Mutational analysis of an antibody Fv against a DUF1918 domain-containing protein

The target was a DUF1918 domain-containing protein from an unclassified Amycolatopsis: MHAQPGDWLVVKGVRLDLPEQRGRIVATGKPDGSPPFTVRWLADDRVTTVFPGSDAVVLTETEIAEQDRKERSRFERLRALRRAKRGAHDART

The starting Fv, with its heavy chain (HC) and light chain (LC) each numbered sequentially, was: VH: EVQLVQSGGGLVQPGRSLRLSCTASGFLFNLYAMSWVRQAPGKGLEWVGFIRAKPSSYTTEYAASVKGRFTISRDDSKSIAYLQMNSLKTEDTAVYYCTRDNTAFEYWGQGTLVTVSS VL: DVVMTQSPLSLPVTPGEPASISCRSSQSHVNKIGSLLLDWYLQKPGQSPQLLIYLVSVRFSGVPDRFSGSGSGTDFTLKISRVEAEDVGVYYCMQLGENQHVTFGPGTKVDIK

The two are predicted to dock like this:
């Protein structure tokens, strides 16, 4: 697994109900982009050294923007379905 | 496409209050911290403060020049960041920018002029 | 108090020629990671600032490769290998401190001479 400073490290949540963890890779272990990665985490700004496992992927800025576009569309669709279900339920009562 | 669209500026007298809004689209707003940066006429950029996302309990930080007078908040359901400015002073006159904050200020709003004058 | 300085404050340029802007932090960084959190921004006339370079040397998406950043410790440089007319504006360096506070440099105004 290789990265460059400025790439994103995305780590799947440890439980089904936890969101994925995202961090900006600020440094790599070697100039060739080899781990470990120094990561500044998006949620809390903490900086940790990470040896990525099979639950992690490196994304470029362009790739994470595309992933976010797809996730935003899914979220909006799910929210619309929940609102329609609540609206239909209220109308019957 | 990431967009930050701002509103809420204007002319106010010293000691009054004003609230600025920054509406975000094109990204998962709830995952990102948001910063405010201001620029007095003819001057450089000055960081105002930020608000973190929900996993950090929406904690905030402020520059010393505004701490105690300004409050940053957000509404993730509407994808809006807010800057509440109280006890405004003439030295608060500036264009105010919101920006998405992740290690860098990647995307910026169009700016909102606030003029504090008698 | 962290103070960021820039040199020069005004930089007249000829299109096609190289340009170089220096940035210096007054803070001696005891933290290797803190010295990496250095950005460059361009504000073109009448526009919002835009990110050019972050993490000292990483070009943001869409930024032309004629822009490059370098430096370490307290001394940093932005270079433009061949200045173009659309590169005019004010260039700011910025450092993110360990307390999560941000300091901008005073700006370097780049104009066509």
């Amino acid at each position: 697994m290789h990265a460059q400073p400025g790439d994103w490290l995305v780590v799947k949540g440890v439980r089904l109900d936890l969101p994925e963890q995202r961090g900006r890779i600020v440094a790599t272990g070697k100039p060739d982009g080899s781990p470990p990665f120094t990561v500044r985490w998006l949620a809390d700004d903490r900086v940790t050294t990470v040896f990525p496992g099979s639950d992690a992927v490196v994304l470029t800025e362009t790739e994470i923007a595309e992933q976010d576009r797809k996730e935003r569309s899914r979220f909006e669709r799910l929210r619309a379905l929940r609102r329609a279900k609540r609206g239909a339920h209220d109308a019957r009562t | 496409e990431v967009q930050l669209v701002q509103s809420g500026g204007g002319l106010v007298q010293p000691g009054r209050s004003l609230r600025l809004s920054c509406t975000a689209s094109g990204f998962l707003f709830n995952l990102y911290a948001m910063s405010w940066v201001r620029q007095a006429p003819g001057k450089g950029l000055e960081w105002v403060g930020f608000i973190r996302a929900k996993p950090s309990s929406y904690t905030t930080e402020y520059a010393a020049s505004v701490k105690g007078r300004f409050t940053i908040s957000r509404d993730d359901s509407k994808s809006i960041a807010y800057l509440q400015m109280n006890s405004l002073k003439t030295e608060d006159t500036a264009v105010y920018y919101c920006t998405r904050d992740n290690t860098a200020f990647e995307y910026w709003g169009q700016g909102t002029l606030v003029t504090v004058s008698s | 108090d962290v103070v960021m300085t820039q040199s020069p404050l005004s930089l007249p340029v000829t299109p096609g020629e190289p340009a170089s802007i220096s940035c210096r932090s007054s803070q001696s960084h005891v933290n290797k990671i803190g010295s990496l959190l250095l950005d460059w921004y361009l504000q073109k006339p009448g526009q919002s600032p835009q990110l050019l370079i972050y993490l000292v040397s990483v070009r943001f998406s869409g930024v032309p490769d004629r822009f490059s950043g370098s430096g370490s410790g307290t001394d940093f440089t932005l270079k433009i290998s061949r200045v173009e007319a659309e590169d005019v504006g004010v260039y700011y360096c910025m450092q993110l401190g360990e307390n999560q506070h941000v300091t901008f440099g005073p700006g370097t105004k780049v104009d066509i001479k």

All structures and effects described here were predicted rather than measured, and may not reflect real binding.

With HC N102D, HC T103G and LC L37F, predicted binding became far worse. In the starting design, HC Asn102 lay against target Trp8 and Leu42, HC Thr103 hydrogen-bonded to target Arg40, and LC Leu37 had no consistent partner. The mutant could not be placed reliably, so the loss could not be traced to any one change.

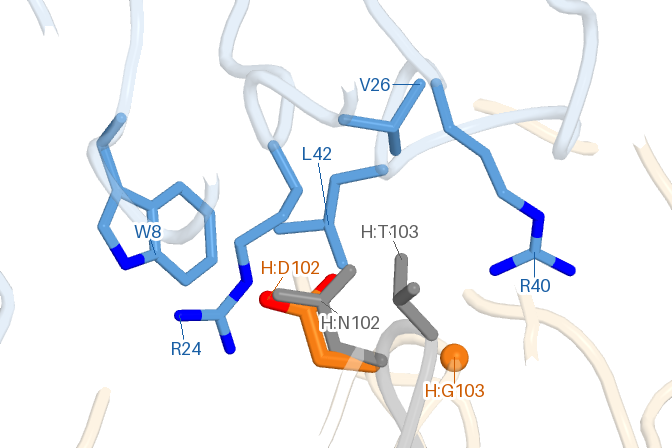
HC N102D and T103G overlaid on the parent pose near target Trp8, Arg40 and Leu42, with old side chains in gray, new ones in orange and target residues in blue. In every panel, a dashed line is a polar contact in that particular model; the description keeps to bonds found in a majority of the models.

The LC L36V, Y54K and L96I mutant was predicted to fall far short of the parent sequence, still the starting design. The leucines only grazed the target, whereas LC Tyr54 rested on target Gly6 and hydrogen-bonded to Arg24. Replacing that ring with a positive charge beside an arginine may have been costly, although no dependable pose emerged to show it.

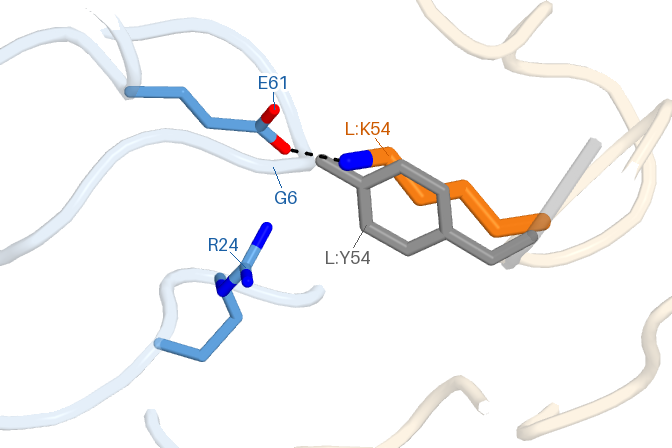
LC Y54K near target Gly6, Arg24 and Glu61.

For HC G26Y, R52H and Y107H, the computed verdict was a large loss. Of the original residues, only HC Arg52 made a substantial contact, a salt bridge with target Asp45. A shorter, mostly neutral histidine would probably not preserve it, but the mutation was not isolated and the complex was uncertain.

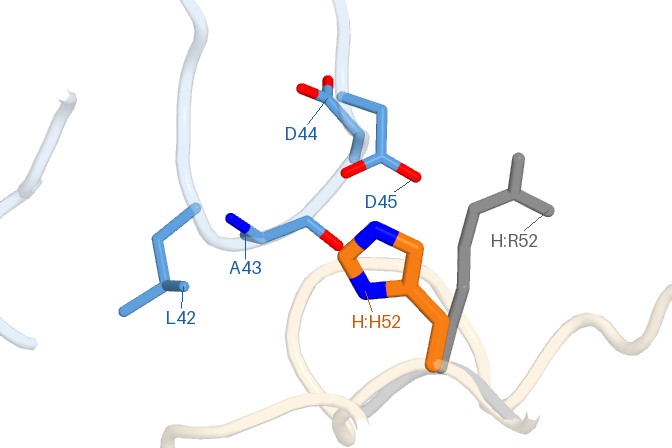
HC R52H overlaid on the parent pose near target Asp44 and Asp45.

When HC E106Q was combined with LC G34L and Q100L, modelled binding dropped sharply. HC Glu106 had formed a salt bridge with target Arg24 while lying near the like-charged Glu61, and LC Gln100 had hydrogen-bonded to target Arg40. The mutations removed the charge and the amide behind those bonds and added bulk at LC Gly34, which had no regular contact. No convincing pose remained.

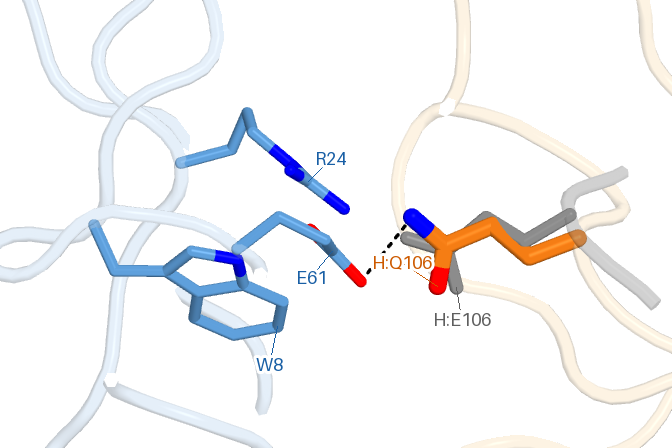
HC E106Q near target Trp8, Arg24 and Glu61.

The single mutant HC T103G greatly underperformed the parent sequence in the prediction and had no well-defined pose. Glycine lacks the threonine hydroxyl and makes a loop more flexible. With these neighbouring residues, HC CDR3 may have depended on the hydrogen bond to target Arg40 or on the restraint that threonine provided.

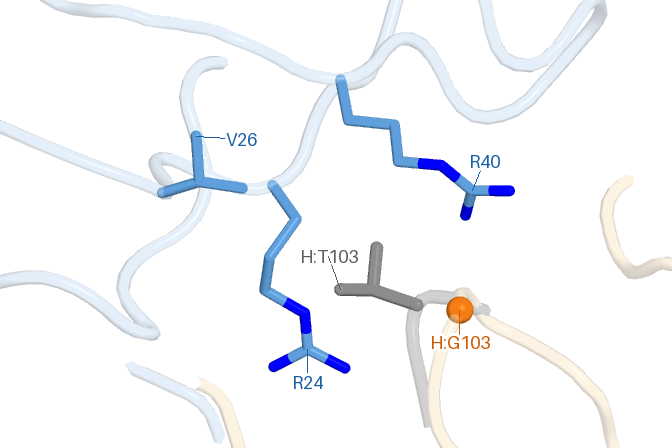
HC T103G overlaid on the parent pose near target Arg24, Val26 and Arg40.

HC E106K alone gave a large predicted loss. Lysine could in principle pair with target Glu61, but it also replaced the salt-bridge partner of target Arg24 with a like charge. Leaving that arginine without an acidic partner may explain why the mutant could not be positioned with confidence.

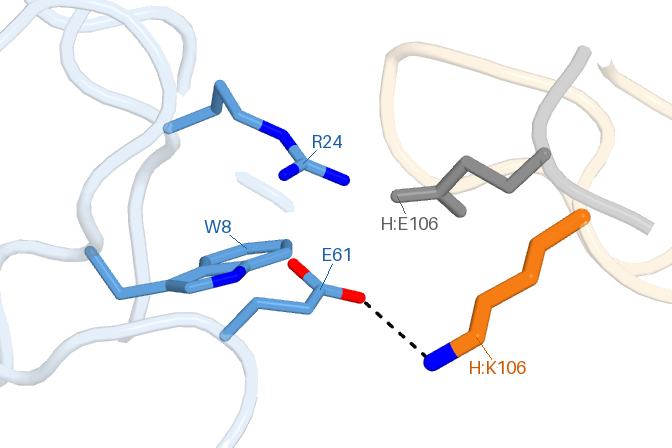
HC E106K near target Trp8, Arg24 and Glu61.

With HC L31W, N102T and Y107E, expected binding became worse. HC Leu31 had rested on target Arg22 and HC Asn102 on Trp8 and Leu42, while HC Tyr107 only brushed Glu61. The bulky tryptophan, the branched threonine or the added acid could each have interfered, and the uncertain pose did not distinguish among them.

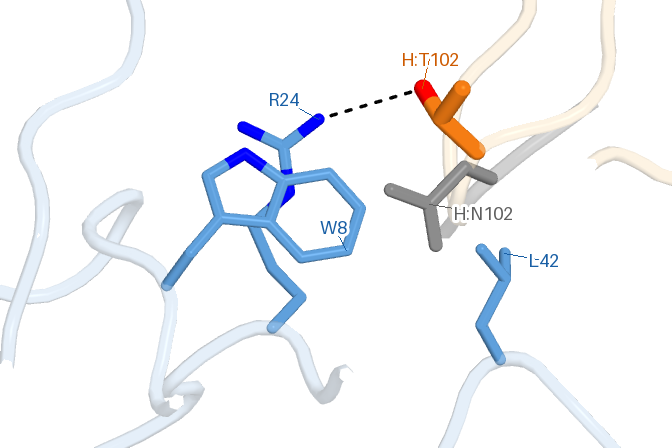
HC N102T near target Trp8, Arg24 and Leu42.

The LC I33V mutant roughly matched the parent sequence in predicted binding and was not kept. Valine, one carbon smaller, maintained the packing against target Thr38 and Val47. Elsewhere, the hydrogen bond from HC Tyr32 to target Asp68 disappeared at no evident cost.

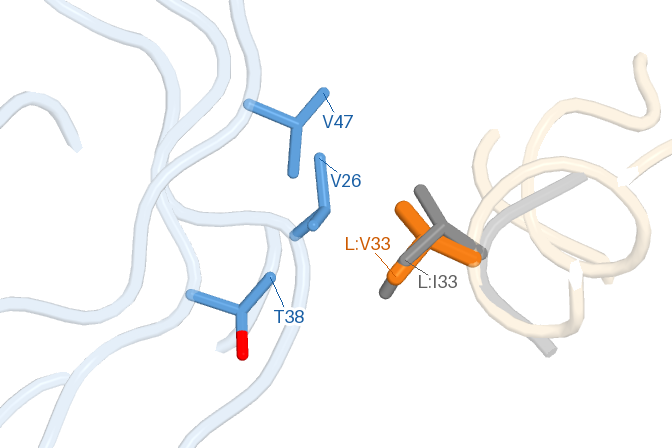
LC I33V near target Val26, Thr38 and Val47.

For HC N102D, A104S and E106K, the computed verdict was a gain, and this mutant became the parent sequence. HC Asp102 stayed against target Trp8, left Leu42, and engaged Arg24 through a salt bridge and a backbone hydrogen bond. HC Ser104 also hydrogen-bonded to Arg24, where alanine had made no lasting contact, and HC Lys106 paired with target Glu61. HC Tyr32 gained a hydrogen bond to target Arg22, while HC Arg100 lost its bridge to Glu61 and LC Tyr54 its bond to Arg24. Like charges remained close, with HC Asp102 near Glu61 and HC Lys106 near Arg24. Since E106K had failed alone, the lysine probably became acceptable once other residues satisfied Arg24.

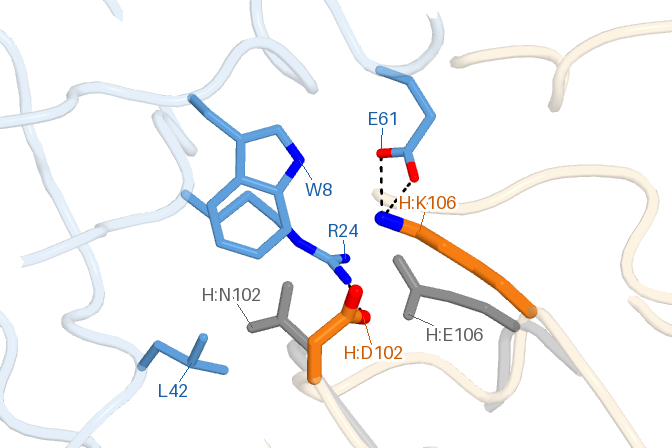
HC N102D and E106K near target Trp8, Arg24, Leu42 and Glu61.

When HC K106Y was introduced with LC L36F and F60M, predicted binding became far worse. HC Lys106 and LC Phe60 had both contacted target Glu61, but their replacements lay against target Leu16 and Asp17 in a different pose, and LC Phe36 found no regular partner. Losing the salt bridge may have helped release the Fv from its earlier position.

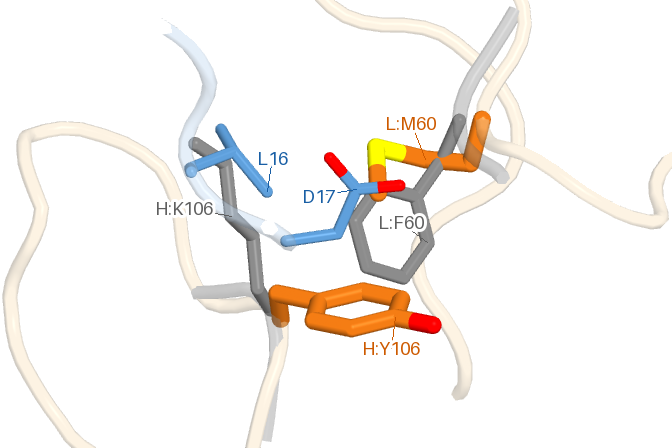
HC K106Y and LC F60M near target Leu16 and Asp17, with the parent overlaid on the mutant pose.

The HC T103R mutant was predicted to bind far less well than the parent sequence. Threonine had both packed against and hydrogen-bonded to target Arg40. A long, positive side chain would plausibly crowd and repel that arginine, though no reliable complex was obtained.

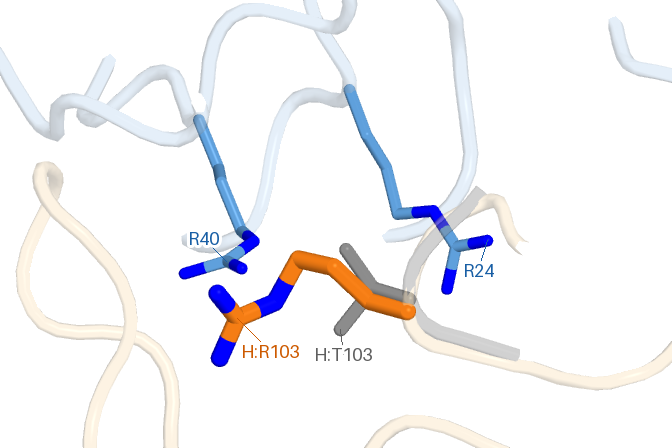
HC T103R overlaid on the parent pose near target Arg24 and Arg40.

HC L31V with LC L55F and V58L gave a predicted loss. HC Val31 kept target Arg22 and added Pro19, LC Phe55 kept Val26 but traded Pro5 for Gly6 and Arg24, and LC Leu58 stayed on Pro5. Packing also increased elsewhere on the LC, but HC Ser104 lost its bond to target Arg24 and LC Phe60 left Glu61. The extra packing apparently did not compensate.

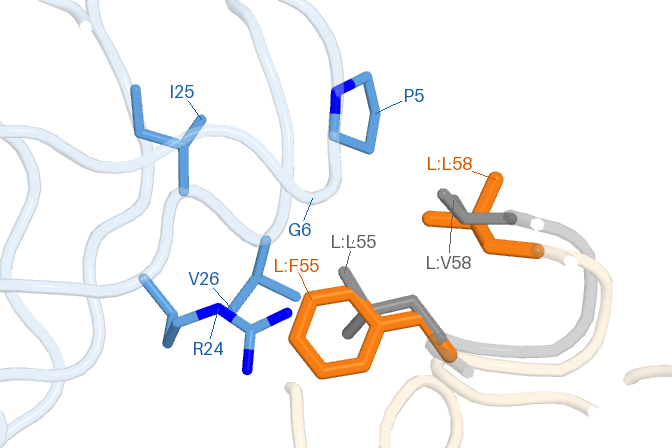
LC L55F and V58L near target Pro5, Gly6, Arg24 and Val26.

With HC F27Q, HC S104Y and LC L55F, modelled binding fell steeply and the pose became uncertain. HC Phe27 had been peripheral, whereas HC Ser104 had bonded to target Arg24 and LC Leu55 had covered Pro5 and Val26. Two new aromatic rings may have overfilled the space around Arg24.

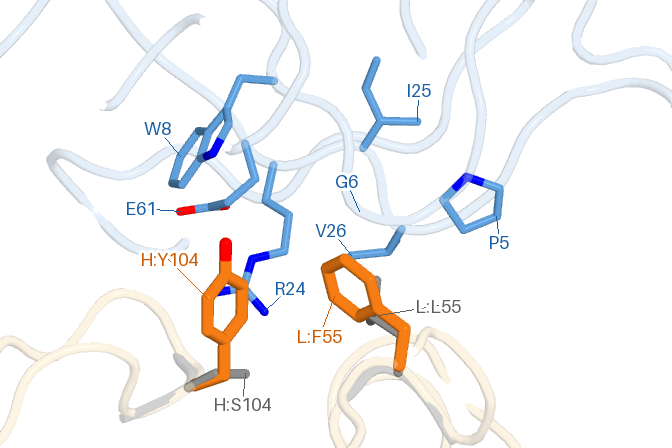
LC L55F and HC S104Y overlaid on the parent pose near target Pro5, Arg24 and Val26.

The LC L37F mutant paralleled the parent sequence in expected binding and was not carried forward. Phenylalanine packed against target Val26 and Arg40, which leucine had scarcely reached, and LC Leu36 and Leu55 also gained packing. The loss of the hydrogen bond from HC Ser104 to target Arg24 may have offset these additions.

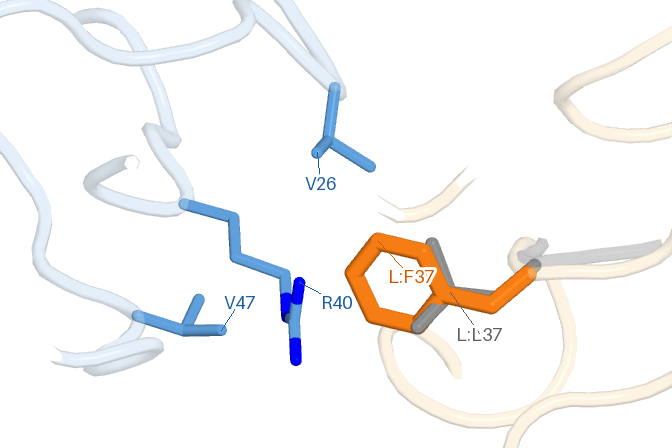
LC L37F near target Val26, Arg40 and Val47.

For HC D102Y, the computed verdict was a large loss. Tyrosine left target Trp8 and Arg24 for the stretch from Leu42 to Asp45, where it hydrogen-bonded to the backbone. HC Ser104, LC Phe60 and LC Gln100 lost their respective contacts with target Arg24, Glu61 and Arg40, suggesting that the aspartate had supported the surrounding network.

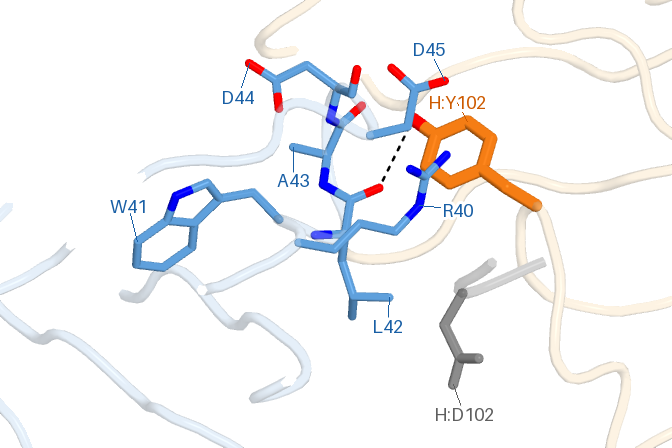
HC D102Y near target Leu42 to Asp45, with the parent overlaid on the mutant pose.

When HC L28Y was combined with LC L37M and L55Y, predicted binding became far worse. HC Leu28 had lain against Asp68 and Glu71 on a target helix and LC Leu55 against Pro5 and Val26, while LC Leu37 made only marginal contact. Either tyrosine might have been too large, but without a trustworthy pose the cause remained open.

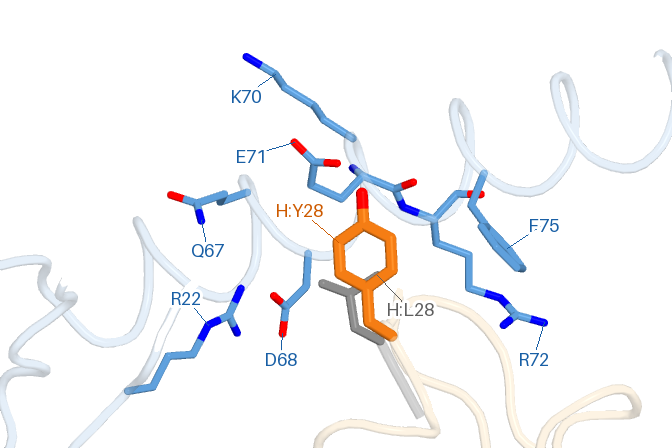
HC L28Y overlaid on the parent pose near target Asp68, Glu71 and Arg72.

The HC S56Y, D102F and S104D mutant fell far below the parent sequence in modelled binding and could not be placed reliably. HC Ser56 had hydrogen-bonded to the backbone of target Ala43, and the other two residues had held Arg24. An acid at HC position 104 apparently could not make up for exchanging two small polar residues for aromatic ones.

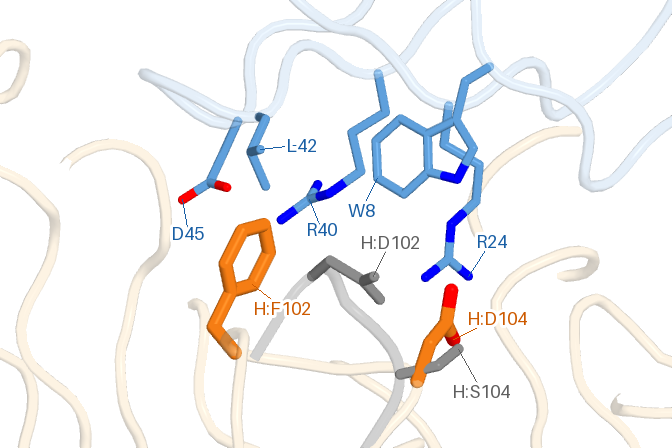
HC D102F and S104D overlaid on the parent pose near target Trp8, Arg24 and Arg40.

HC T103G, made in the current parent sequence, gave a predicted gain and was kept. Glycine gave up the threonine's hydrogen bond and packing at target Arg40, but HC Asp102 gained a backbone hydrogen bond to that arginine, LC Leu96 packed against it, and LC Gln100 reached target Asp45. The same mutation had been very damaging in the starting design. Once the loop was anchored differently at Arg24 and Glu61, glycine may have let it settle into a closer fit.

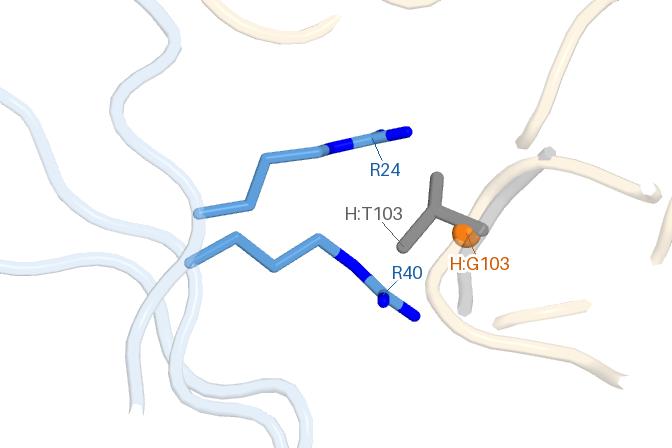
HC T103G near target Arg24 and Arg40.

The best design carried HC N102D, T103G, A104S and E106K, had a confidently modelled interface, and was predicted to bind far better than the starting Fv: VH: EVQLVQSGGGLVQPGRSLRLSCTASGFLFNLYAMSWVRQAPGKGLEWVGFIRAKPSSYTTEYAASVKGRFTISRDDSKSIAYLQMNSLKTEDTAVYYCTRDDGSFKYWGQGTLVTVSS VL: DVVMTQSPLSLPVTPGEPASISCRSSQSHVNKIGSLLLDWYLQKPGQSPQLLIYLVSVRFSGVPDRFSGSGSGTDFTLKISRVEAEDVGVYYCMQLGENQHVTFGPGTKVDIK

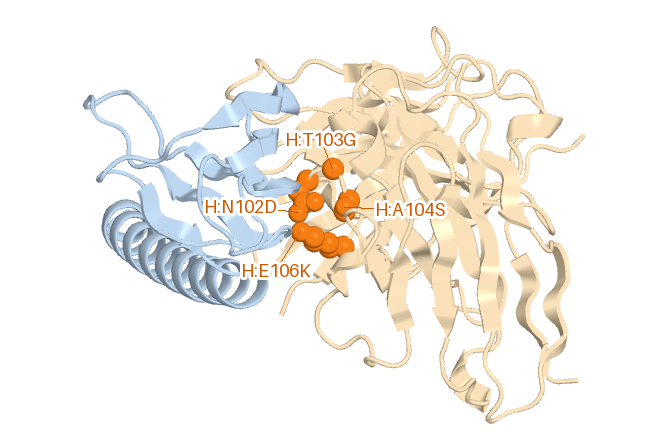
The final complex, with the target in pale blue, the Fv in pale orange and side chains that differ from the start as orange spheres.

Overall, the predictions favored an HC CDR3 matched to target Arg24, Arg40 and Glu61. This meant an aspartate at HC 102 to lie on Trp8 and pair with Arg24, a small hydroxyl side chain at HC 104 to share that arginine, and a lysine at HC 106 for Glu61, which HC Arg100 also bridged in the final model. These mutations were favored as a set, and glycine at HC 103 helped only in their presence. Around this core, the preferred design kept polar contacts from HC Tyr32, Arg52 and Ser56 to target Asp68, Asp45 and Ala43, respectively, and from LC Gln100 to Arg40. It also retained aliphatic residues at HC 28 and 31 and LC 33, 55 and 58, and aromatic ones at LC 54 and 60, although most of these were varied only in combination. Valine at LC 33 and phenylalanine at LC 37 were tolerated without benefit. The predictions disfavored leaving target Arg24 without an acidic partner, placing arginine at HC 103, and mutants with aromatic residues at HC 102, 104 or 106.